Side-chain replacements in a minibinder designed against a bacterial kinase

The target was 4-(cytidine 5'-diphospho)-2-C-methyl-D-erythritol kinase from Paenibacillus darwinianus.

Target sequence: MRVYEKAPAKINLLLDVLHKRNDGFHEVEMIMTMVDLADRLTMEELPRDTIIISSQAGYIPLDEKNLAFQAARLIKDRYDVRKGVYIHLDKHIPVAAGLAGGSSDAAAALRGLNRLWGLNISKEELARLGAELGSDVPFCVTGGTAVARGRGEWLEP

Starting binder sequence: MTEIERITAEIKALLKEFEKYEGNPRMRKLLKIIELKYKLYKKLSEKYEGDENMQNFVREQLNATAELAKAVLKEQ

Predicted complex (target, then binder):
């Protein structure tokens, strides 16, 4: 059985430059939203209890350092899944601060494994699992648009 | 209305339109948003000349915007 998920890039859009803080940084207000530039994940069940990552891109790790790998490990551990999975990452999102390519891959893996293994995990719980993987992963699970303040560290939908 | 405020208002309007479209029209609006982001951050660099922390923030945003632009153009 095979499932497909898109992993869209996140962009930040400046709304306002606010006061200068005592630490010398300006408070900024930004909108975060998902765009069509996306990685594409194909996930296929394996009979052996293993996690295999492949990619056309040579610049990403294919082991435990990959957030999609970590997402698969997290789901398997949390839900006692003994089946393996092969995940192919078709990378389109460049490595750049603020685009969240790795986090979006992880979010896509969470969504895809949920479907692949029929776990019926709610979106809210997938986002909570995502928080264990990285600060951007919950937003990438949920999608939509949110407001962030500070230096882009806060989310306020 | 300052130029920065005008640019941010235009970006917000495009974002609302962006959500209504798919395919090539949506990608064209994304490219326009990217263009306006470049313009916005250049204006911020001018306004906050001498503010090292703001210059570093602007530099990071411009780098991310440039990488996004390259990737989006490659998809076309």
């Amino acid at each position: 059985m095979r499932v497909y998920e898109k992993a869209p890039a996140k962009i930040n859009l400046l709304l306002d430059v606010l006061h200068k803080r005592n630490d010398g940084f300006h408070e900024v207000e930004m909108i975060m939203t998902m765009v069509d530039l996306a990685d594409r994940l194909t996930m296929e069940e394996l009979p052996r209890d293993t996690i295999i990552i492949s990619s056309q891109a040579g610049y990403i790790p294919l082991d435990e350092k990959n957030l999609a790998f970590q997402a698969a490990r997290l789901i398997k551990d949390r839900y006692d899944v003994r089946k393996g999975v092969y995940i192919h990452l078709d990378k389109h999102i460049p490595v750049a601060a603020g685009l969240a390519g790795g986090s979006s891959d992880a979010a896509a893996a969470l969504r895809g494994l949920n479907r692949l293994w029929g776990l019926n995990i709610s979106k809210e719980e997938l986002a909570r699992l995502g928080a264990e993987l990285g600060s951007d992963v919950p937003f990438c699970v949920t999608g939509g648009t949110a407001v962030a303040r500070g230096r882009g560290e806060w989310l306020e939908p | 209305m300052t130029e920065i405020e005008r640019i941010t208002a235009e970006i917000k309007a495009l974002l609302k339109e962006f959500e209504k479209y798919e395919g090539n029209p949506r990608m064209r609006k994304l490219l326009k948003i990217i263009e306006l982001k470049y313009k916005l951050y250049k204006k911020l660099s001018e306004k906050y000349e001498g503010d090292e922390n703001m210059q570093n923030f602007v530099r990071e945003q411009l780098n991310a915007t440039a990488e996004l632009a390259k990737a989006v153009l490659k998809e076309q």

All structures and effects on binding described here were computed predictions, best read as plausible estimates, and none was measured.

The first step changed binder Leu40 to Gln, at a site in the second helix that rested against target Leu14. The variant ranked higher than the starting design and became the best design so far. Gln40 kept the contact and added a hydrogen bond to the backbone of target Leu14, although binder Asp51 lost one to target His26. The amide probably satisfied an exposed backbone group, which leucine could not do.

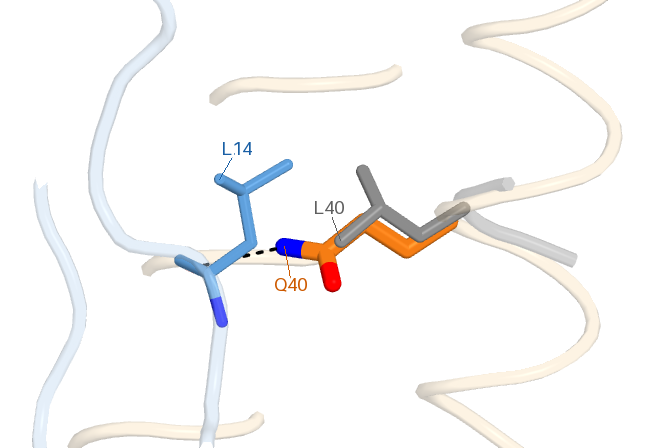
Leu40 to Gln beside target Leu14, with the old side chain in gray, the new one in orange and target residues in blue. These views use one predicted model apiece and draw its polar contacts as dashes; the text counts only contacts that most of the models share.

The second step changed Gln40 to Phe, replacing the side chain bonded to the target's Leu14 backbone. By the score, the result was far inferior, and Gln40 stayed. The ring lay against target Leu14 and Leu15 but could not form the hydrogen bond, suggesting that polarity mattered more here than added surface.

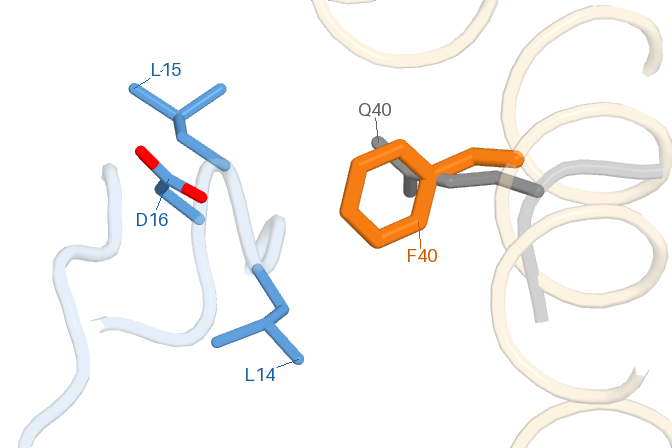
Gln40 to Phe, with target Leu14, Leu15 and Asp16.

Binder Arg26, in the second helix, formed a salt bridge with target Asp36, and the third step changed Arg26 to Lys. This ranked lower and was dropped. Lysine only grazed Asp36 despite retaining the positive charge, so the pairing probably depended on arginine's longer reach and broad guanidinium group.

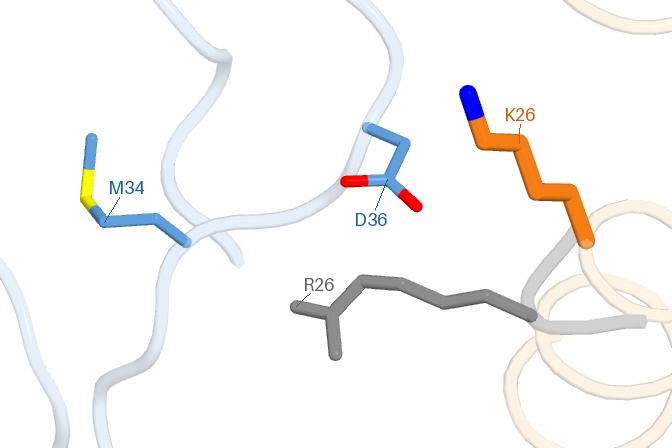
Arg26 to Lys, with target Met34 and Asp36.

The fourth step combined Glu10 to Lys, Lys12 to Glu and Gln40 to Leu. In the binder's first helix, Glu10 had no stable target contact and Lys12 touched target Leu15, while Gln40 held its backbone bond. The combination was inferior by the score and was discarded. The charge reversals left the contacts at those positions unchanged, whereas Leu40 touched target Leu14 without bonding to it. That loss was a plausible cause, though not isolated here.

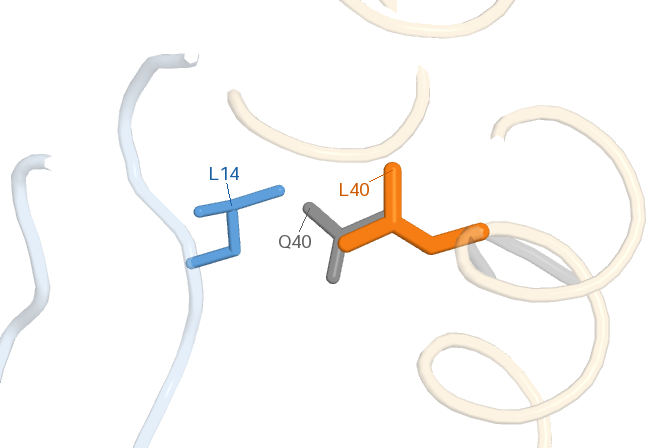
Gln40 to Leu, with target Leu14.

The fifth step made Leu44 to Val and Asn53 to Val. Binder Leu44 touched target Val17, and Asn53, in the third helix, lay against target Phe25 and bonded to the backbone of Gly24. The pair ranked lower and was not kept. Val44 and Val53 still met target Val17 and Phe25, but the hydrogen bond vanished and the binder shifted. Either the lost bond or valine's poor fit to helices could have contributed.

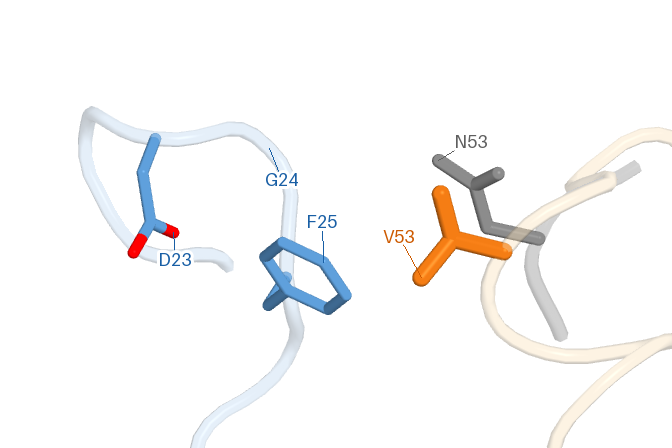
Asn53 to Val, with target Asp23, Gly24 and Phe25.

In the sixth step, Gly23 to Lys, Glu52 to Lys and Glu67 to Gln were introduced together. Binder Gly23, in a loop, lightly brushed target Asp36; in the third helix, Glu52 had no lasting contact and Glu67 lay against target Pro94 and Ala96. This design was superior by the score, and all three replacements were carried forward. Neither lysine engaged the target steadily, and Gln67 now met target Ala97. Binder Arg26 gained a bond to the backbone of target Asp36 and binder Leu68 reached target Leu37, while the first helix lost contacts. A neutral amide may have suited the nonpolar target loop better than a carboxylate, but no single replacement could be credited.

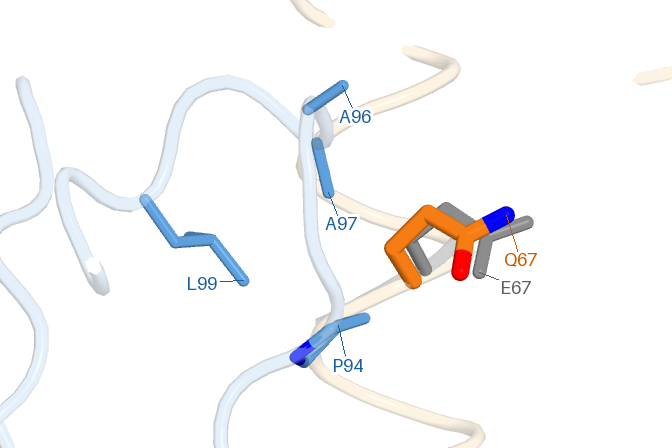
Glu67 to Gln, with target Pro94, Ala96, Ala97 and Leu99.

The seventh step changed Gln40 to Leu alone, at the residue still bonded to the target's Leu14 backbone. It ranked far below the best design so far, which stood. Leu40 made only nonpolar contact with target Leu14. Binder Tyr41 picked up a bond to that backbone, apparently without compensating, which strengthened the case for a polar residue at position 40.

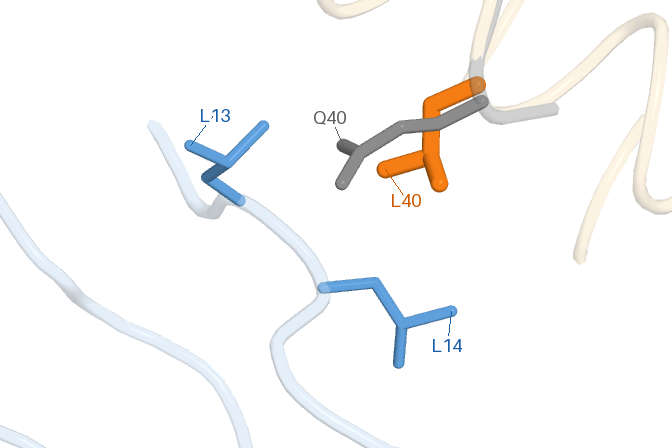
Gln40 to Leu, with target Leu13 and Leu14.

The eighth step joined Arg26 to Lys with Ile33 to Met and Ala64 to Phe. Arg26 held target Asp36, binder Ile33 skimmed target Ile11, Leu13 and Val35, and binder Ala64 sat lightly over the target loop from Ala97 to Leu99. The score placed this variant lower, and it was set aside. Met33 settled against target Ile11 and Val35, and Phe64 against Ala97 and Gly98, but Lys26 formed neither the salt bridge nor the backbone bond. Given the third step, losing arginine probably explained part of the decline.

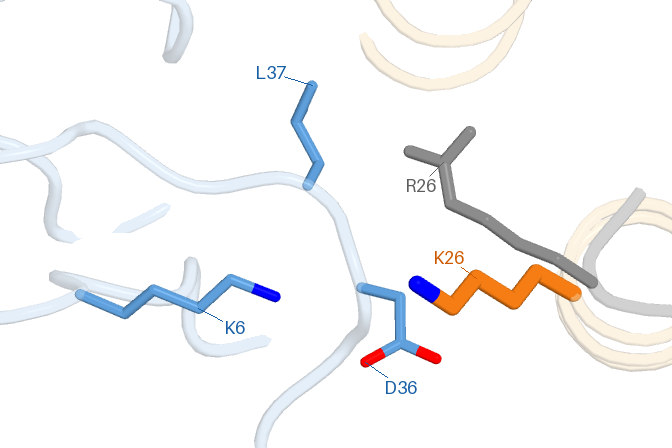
Arg26 to Lys, with target Lys6, Asp36 and Leu37.

Both replacements of the ninth step, Met54 to Trp and Glu75 to Asn, fell in the third helix, where Met54 touched target His26 and Glu75 bonded to target His92. The design was far inferior by the score and was rejected. Asn75 preserved the bond, but Trp54 met target Leu14, Trp154 and Leu155 instead of His26, and binder Leu44 and Tyr48 lost target Val17. The bulky indole may have disturbed this cluster, although its effect was not separated from that of Asn75.

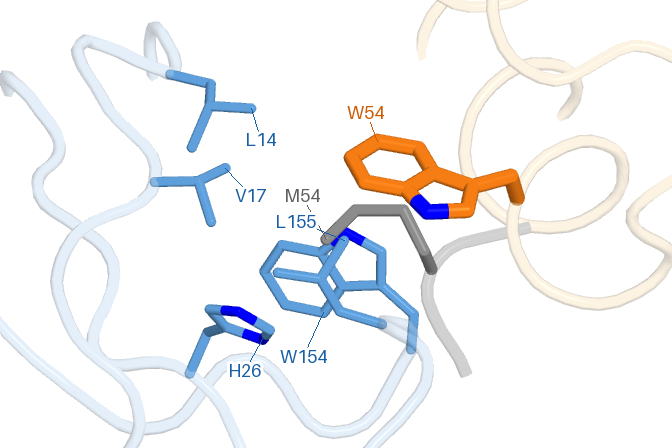
Met54 to Trp, with target Leu14, Val17, His26, Trp154 and Leu155.

The tenth step comprised Arg26 to His, Phe57 to Trp and Leu68 to Trp. Besides the arginine's hold on target Asp36, this involved Phe57 against target Met30 and Gly152, and Leu68 against target Leu37 and Leu99. It ranked much lower and was abandoned. His26 hydrogen-bonded to Asp36 without a salt bridge. Trp57 met target Val28 and Met30, and Trp68 added target Ile11 and Val35 to its contacts. The lost charge pair, crowding by the larger rings, or both may have outweighed the added surface.

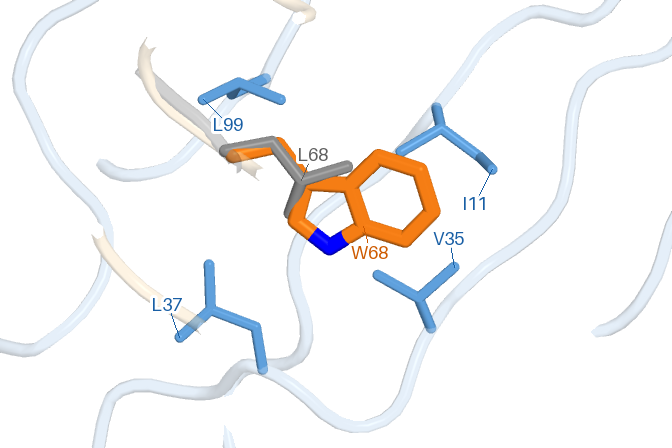
Leu68 to Trp, with target Ile11, Val35, Leu37 and Leu99.

The eleventh step made Tyr48 to Lys, Asp51 to Trp and Ala71 to Gly. In a binder loop, Tyr48 lay against target Val17 and His26, and Asp51 paired with target Lys20; in the third helix, Ala71 met target Leu37 and Pro94. The outcome was inferior by the score, so none was retained. The binder moved, Lys48 found no steady partner, Trp51 traded the salt bridge for contact with target Val17 and Leu155, and Gly71 scarcely reached the target. Several anchors thus went at once, and any could have mattered.

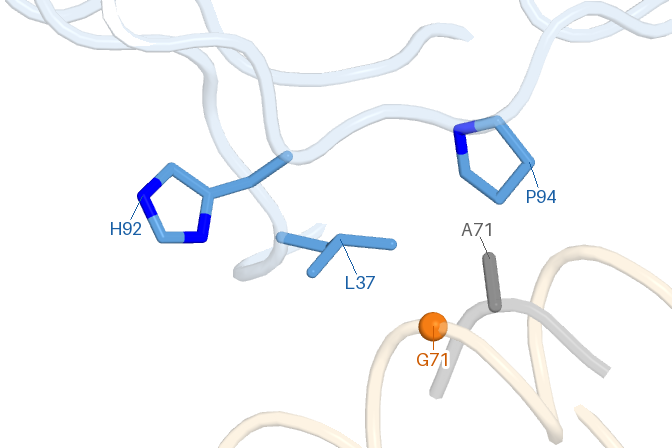
Ala71 to Gly, with target Leu37, His92 and Pro94.

The twelfth step changed Gln40 to Pro, again at the partner of the target's Leu14 backbone. The variant ranked lower and was dropped. Pro40 touched Leu14 without a hydrogen bond, and the binder shifted, taking its Arg26 from target Asp36 to His92. Beyond lacking a polar side chain, proline may have strained the helix.

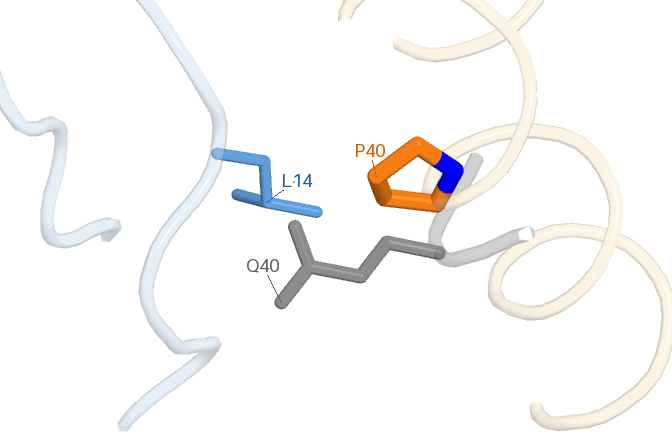
Gln40 to Pro, with target Leu14.

In the thirteenth step, Ile33 to Tyr altered a second-helix residue in only faint contact with target Ile11, Leu13 and Val35. By the score it was inferior, and Ile33 remained. Tyrosine made fuller contact with all three and with target Thr33, so the contacts did not explain the lower rank.

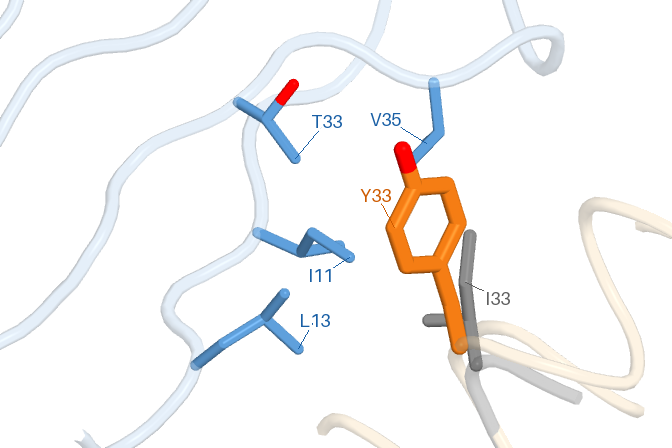
Ile33 to Tyr, with target Ile11, Leu13, Thr33 and Val35.

The fourteenth step changed Gln67 to Tyr, where the glutamine rested on target Ala97. This ranked far lower and was not adopted. Tyr67 merely brushed target Ala96, while binder Phe57 lost target Met30, Leu68 lost target Leu37, and Arg26 lost its backbone bond. The rigid ring probably fitted the target loop poorly and loosened contacts well beyond it.

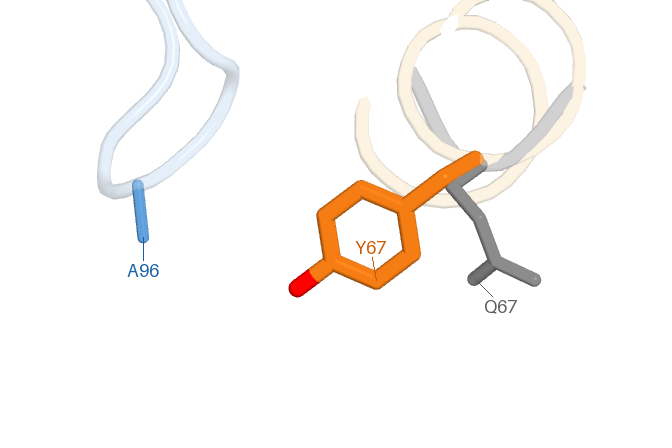
Gln67 to Tyr, with target Ala96 and the old binder overlaid on the new pose.

Ala64 to Leu, the fifteenth step, enlarged a residue lying lightly over target Ala97, Gly98 and Leu99. The result was far inferior by the score, and alanine was kept. Leu64 made no stable contact, the binder was displaced, and its Arg26 left target Asp36. The branched side chain may not have fitted so close to the loop, although phenylalanine had made contact there in the eighth step, in a design that also ranked lower.

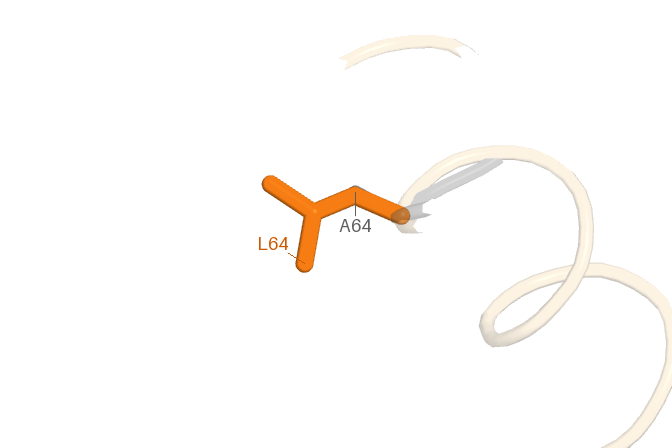
Ala64 to Leu, with the old binder overlaid on the new pose and no target residue near enough to draw.

The sixteenth step paired Lys37 to Ala with Gln40 to Glu in the second helix. Lys37 touched target Leu13 and bonded to the backbone of target Asn12, while Gln40 bonded to that of Leu14. The variant ranked higher and became the best design so far. Ala37 and Glu40 only grazed the target, but binder Tyr41 now bonded to the backbones of both Asn12 and Leu14, and binder Ile33 closed on target Val35. Removing the long lysine may have let tyrosine take over both bonds while position 40 stayed polar, though neither replacement was tested alone.

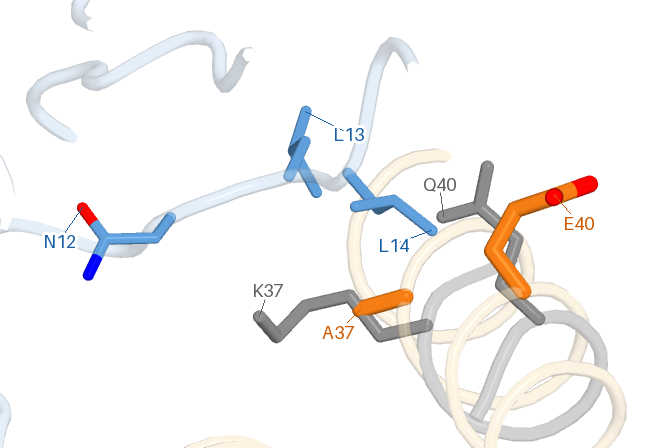
Lys37 to Ala and Gln40 to Glu, with target Asn12, Leu13 and Leu14.

The seventeenth step introduced Ala37 to Leu, Asn63 to Met and Glu75 to Asn. Ala37 and Asn63 were in marginal contact with target Leu13 and Ala97, respectively, and Glu75 bonded to target His92. The score put the design far lower, and it was discarded. Leu37 of the binder pressed against target Ile11 and Leu13, Met63 had no steady partner, and Asn75 kept the bond. Binder Gln61 lost its bond to target Asn12 and Ala64 lost target Gly98, perhaps because the leucine held the surfaces apart, though the cause was not isolated.

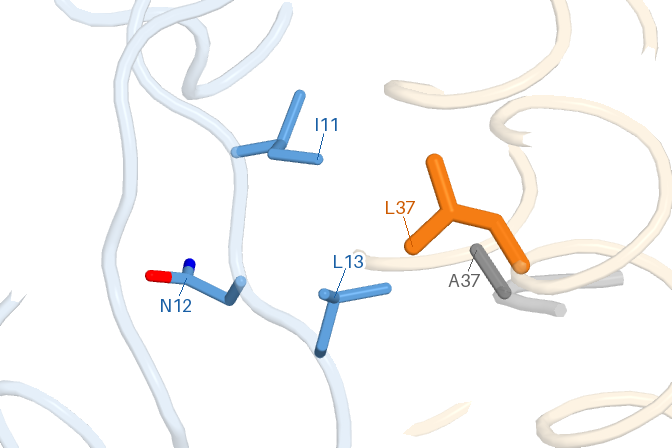
Ala37 to Leu, with target Ile11, Asn12 and Leu13.

The eighteenth step made Arg26 to Tyr and Gln61 to Phe, at the partners of target Asp36 and Asn12, respectively. It proved far inferior by the score and was rejected. Tyr26 hardly reached Asp36, and Phe61, in the third helix, lay against target Asn12 and Met30 without a hydrogen bond. The aromatic rings apparently could not make up for the polar interactions lost at the two sites.

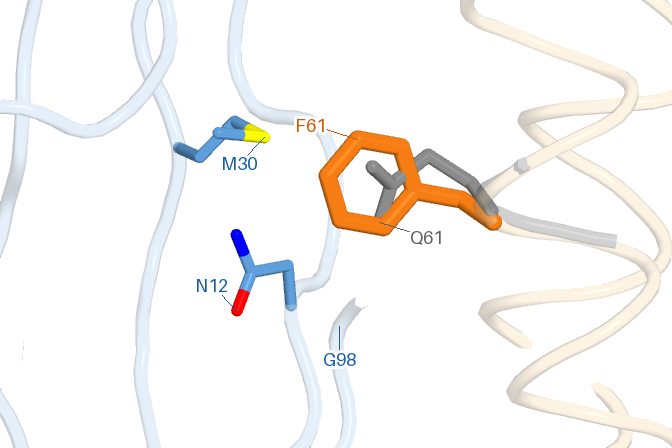
Gln61 to Phe, with target Asn12, Met30 and Gly98.

The nineteenth step combined Arg26 to His, Ile33 to Tyr and Ala71 to Trp. The old residues had engaged target Asp36, Val35, and the Leu37 and Pro94 pair, respectively. The variant ranked far lower and was not kept. The prediction gave no reliable placement of the binder, so new contacts could not be assigned. Loss of the salt bridge and crowding at position 71 were possible causes.

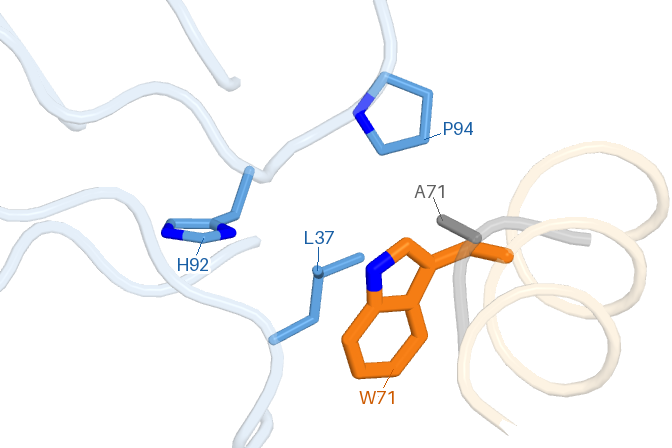
Ala71 to Trp, with target Leu37, His92 and Pro94.

The best design overall was that of the sixteenth step, carrying Lys23, Ala37, Glu40, Lys52 and Gln67. It ranked far higher than the starting design, and its interface was predicted with confidence.

Final binder sequence: MTEIERITAEIKALLKEFEKYEKNPRMRKLLKIIELAYKEYKKLSEKYEGDKNMQNFVREQLNATAQLAKAVLKEQ

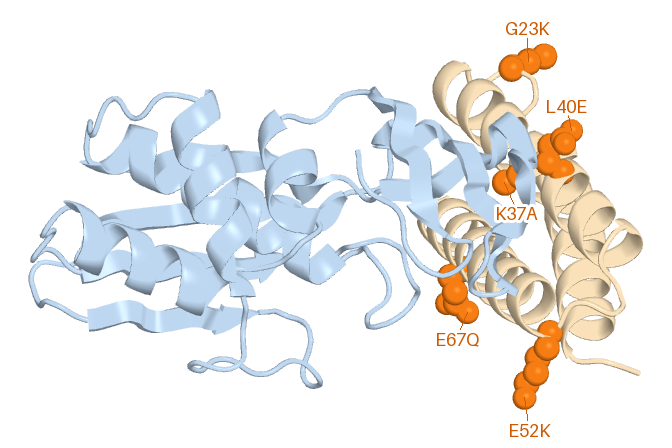
The final complex, with the target in pale blue, the binder in pale orange and side chains that differ from the start as orange spheres.

The predictions favored an interface carried by the binder's second and third helices and the loop between them. Its polar anchors were Arg26 at target Asp36, Tyr41 at the target backbone of Asn12 and Leu14, Gln61 at target Asn12, and Glu75 at target His92. Position 40 did best with a polar side chain, either glutamine or, alongside Ala37, glutamate. Around these anchors, binder Leu44, Tyr48 and Met54 covered target Val17, Phe57 covered target Met30, and Ile33, Leu68, Ala71 and Val72 shared the nonpolar surface around target Val35, Leu37, Pro94 and Leu99. Small Ala64 and neutral Gln67 suited the target loop at Ala97 and Gly98.

The predictions disfavored replacing Arg26, even with lysine, making position 40 nonpolar, and introducing tyrosine at 33 or 67 or leucine at 64. Every design with an added tryptophan also ranked lower, though always with other replacements present. Satisfying the target's polar groups with closely fitting side chains was generally favored over adding bulk to gain contact.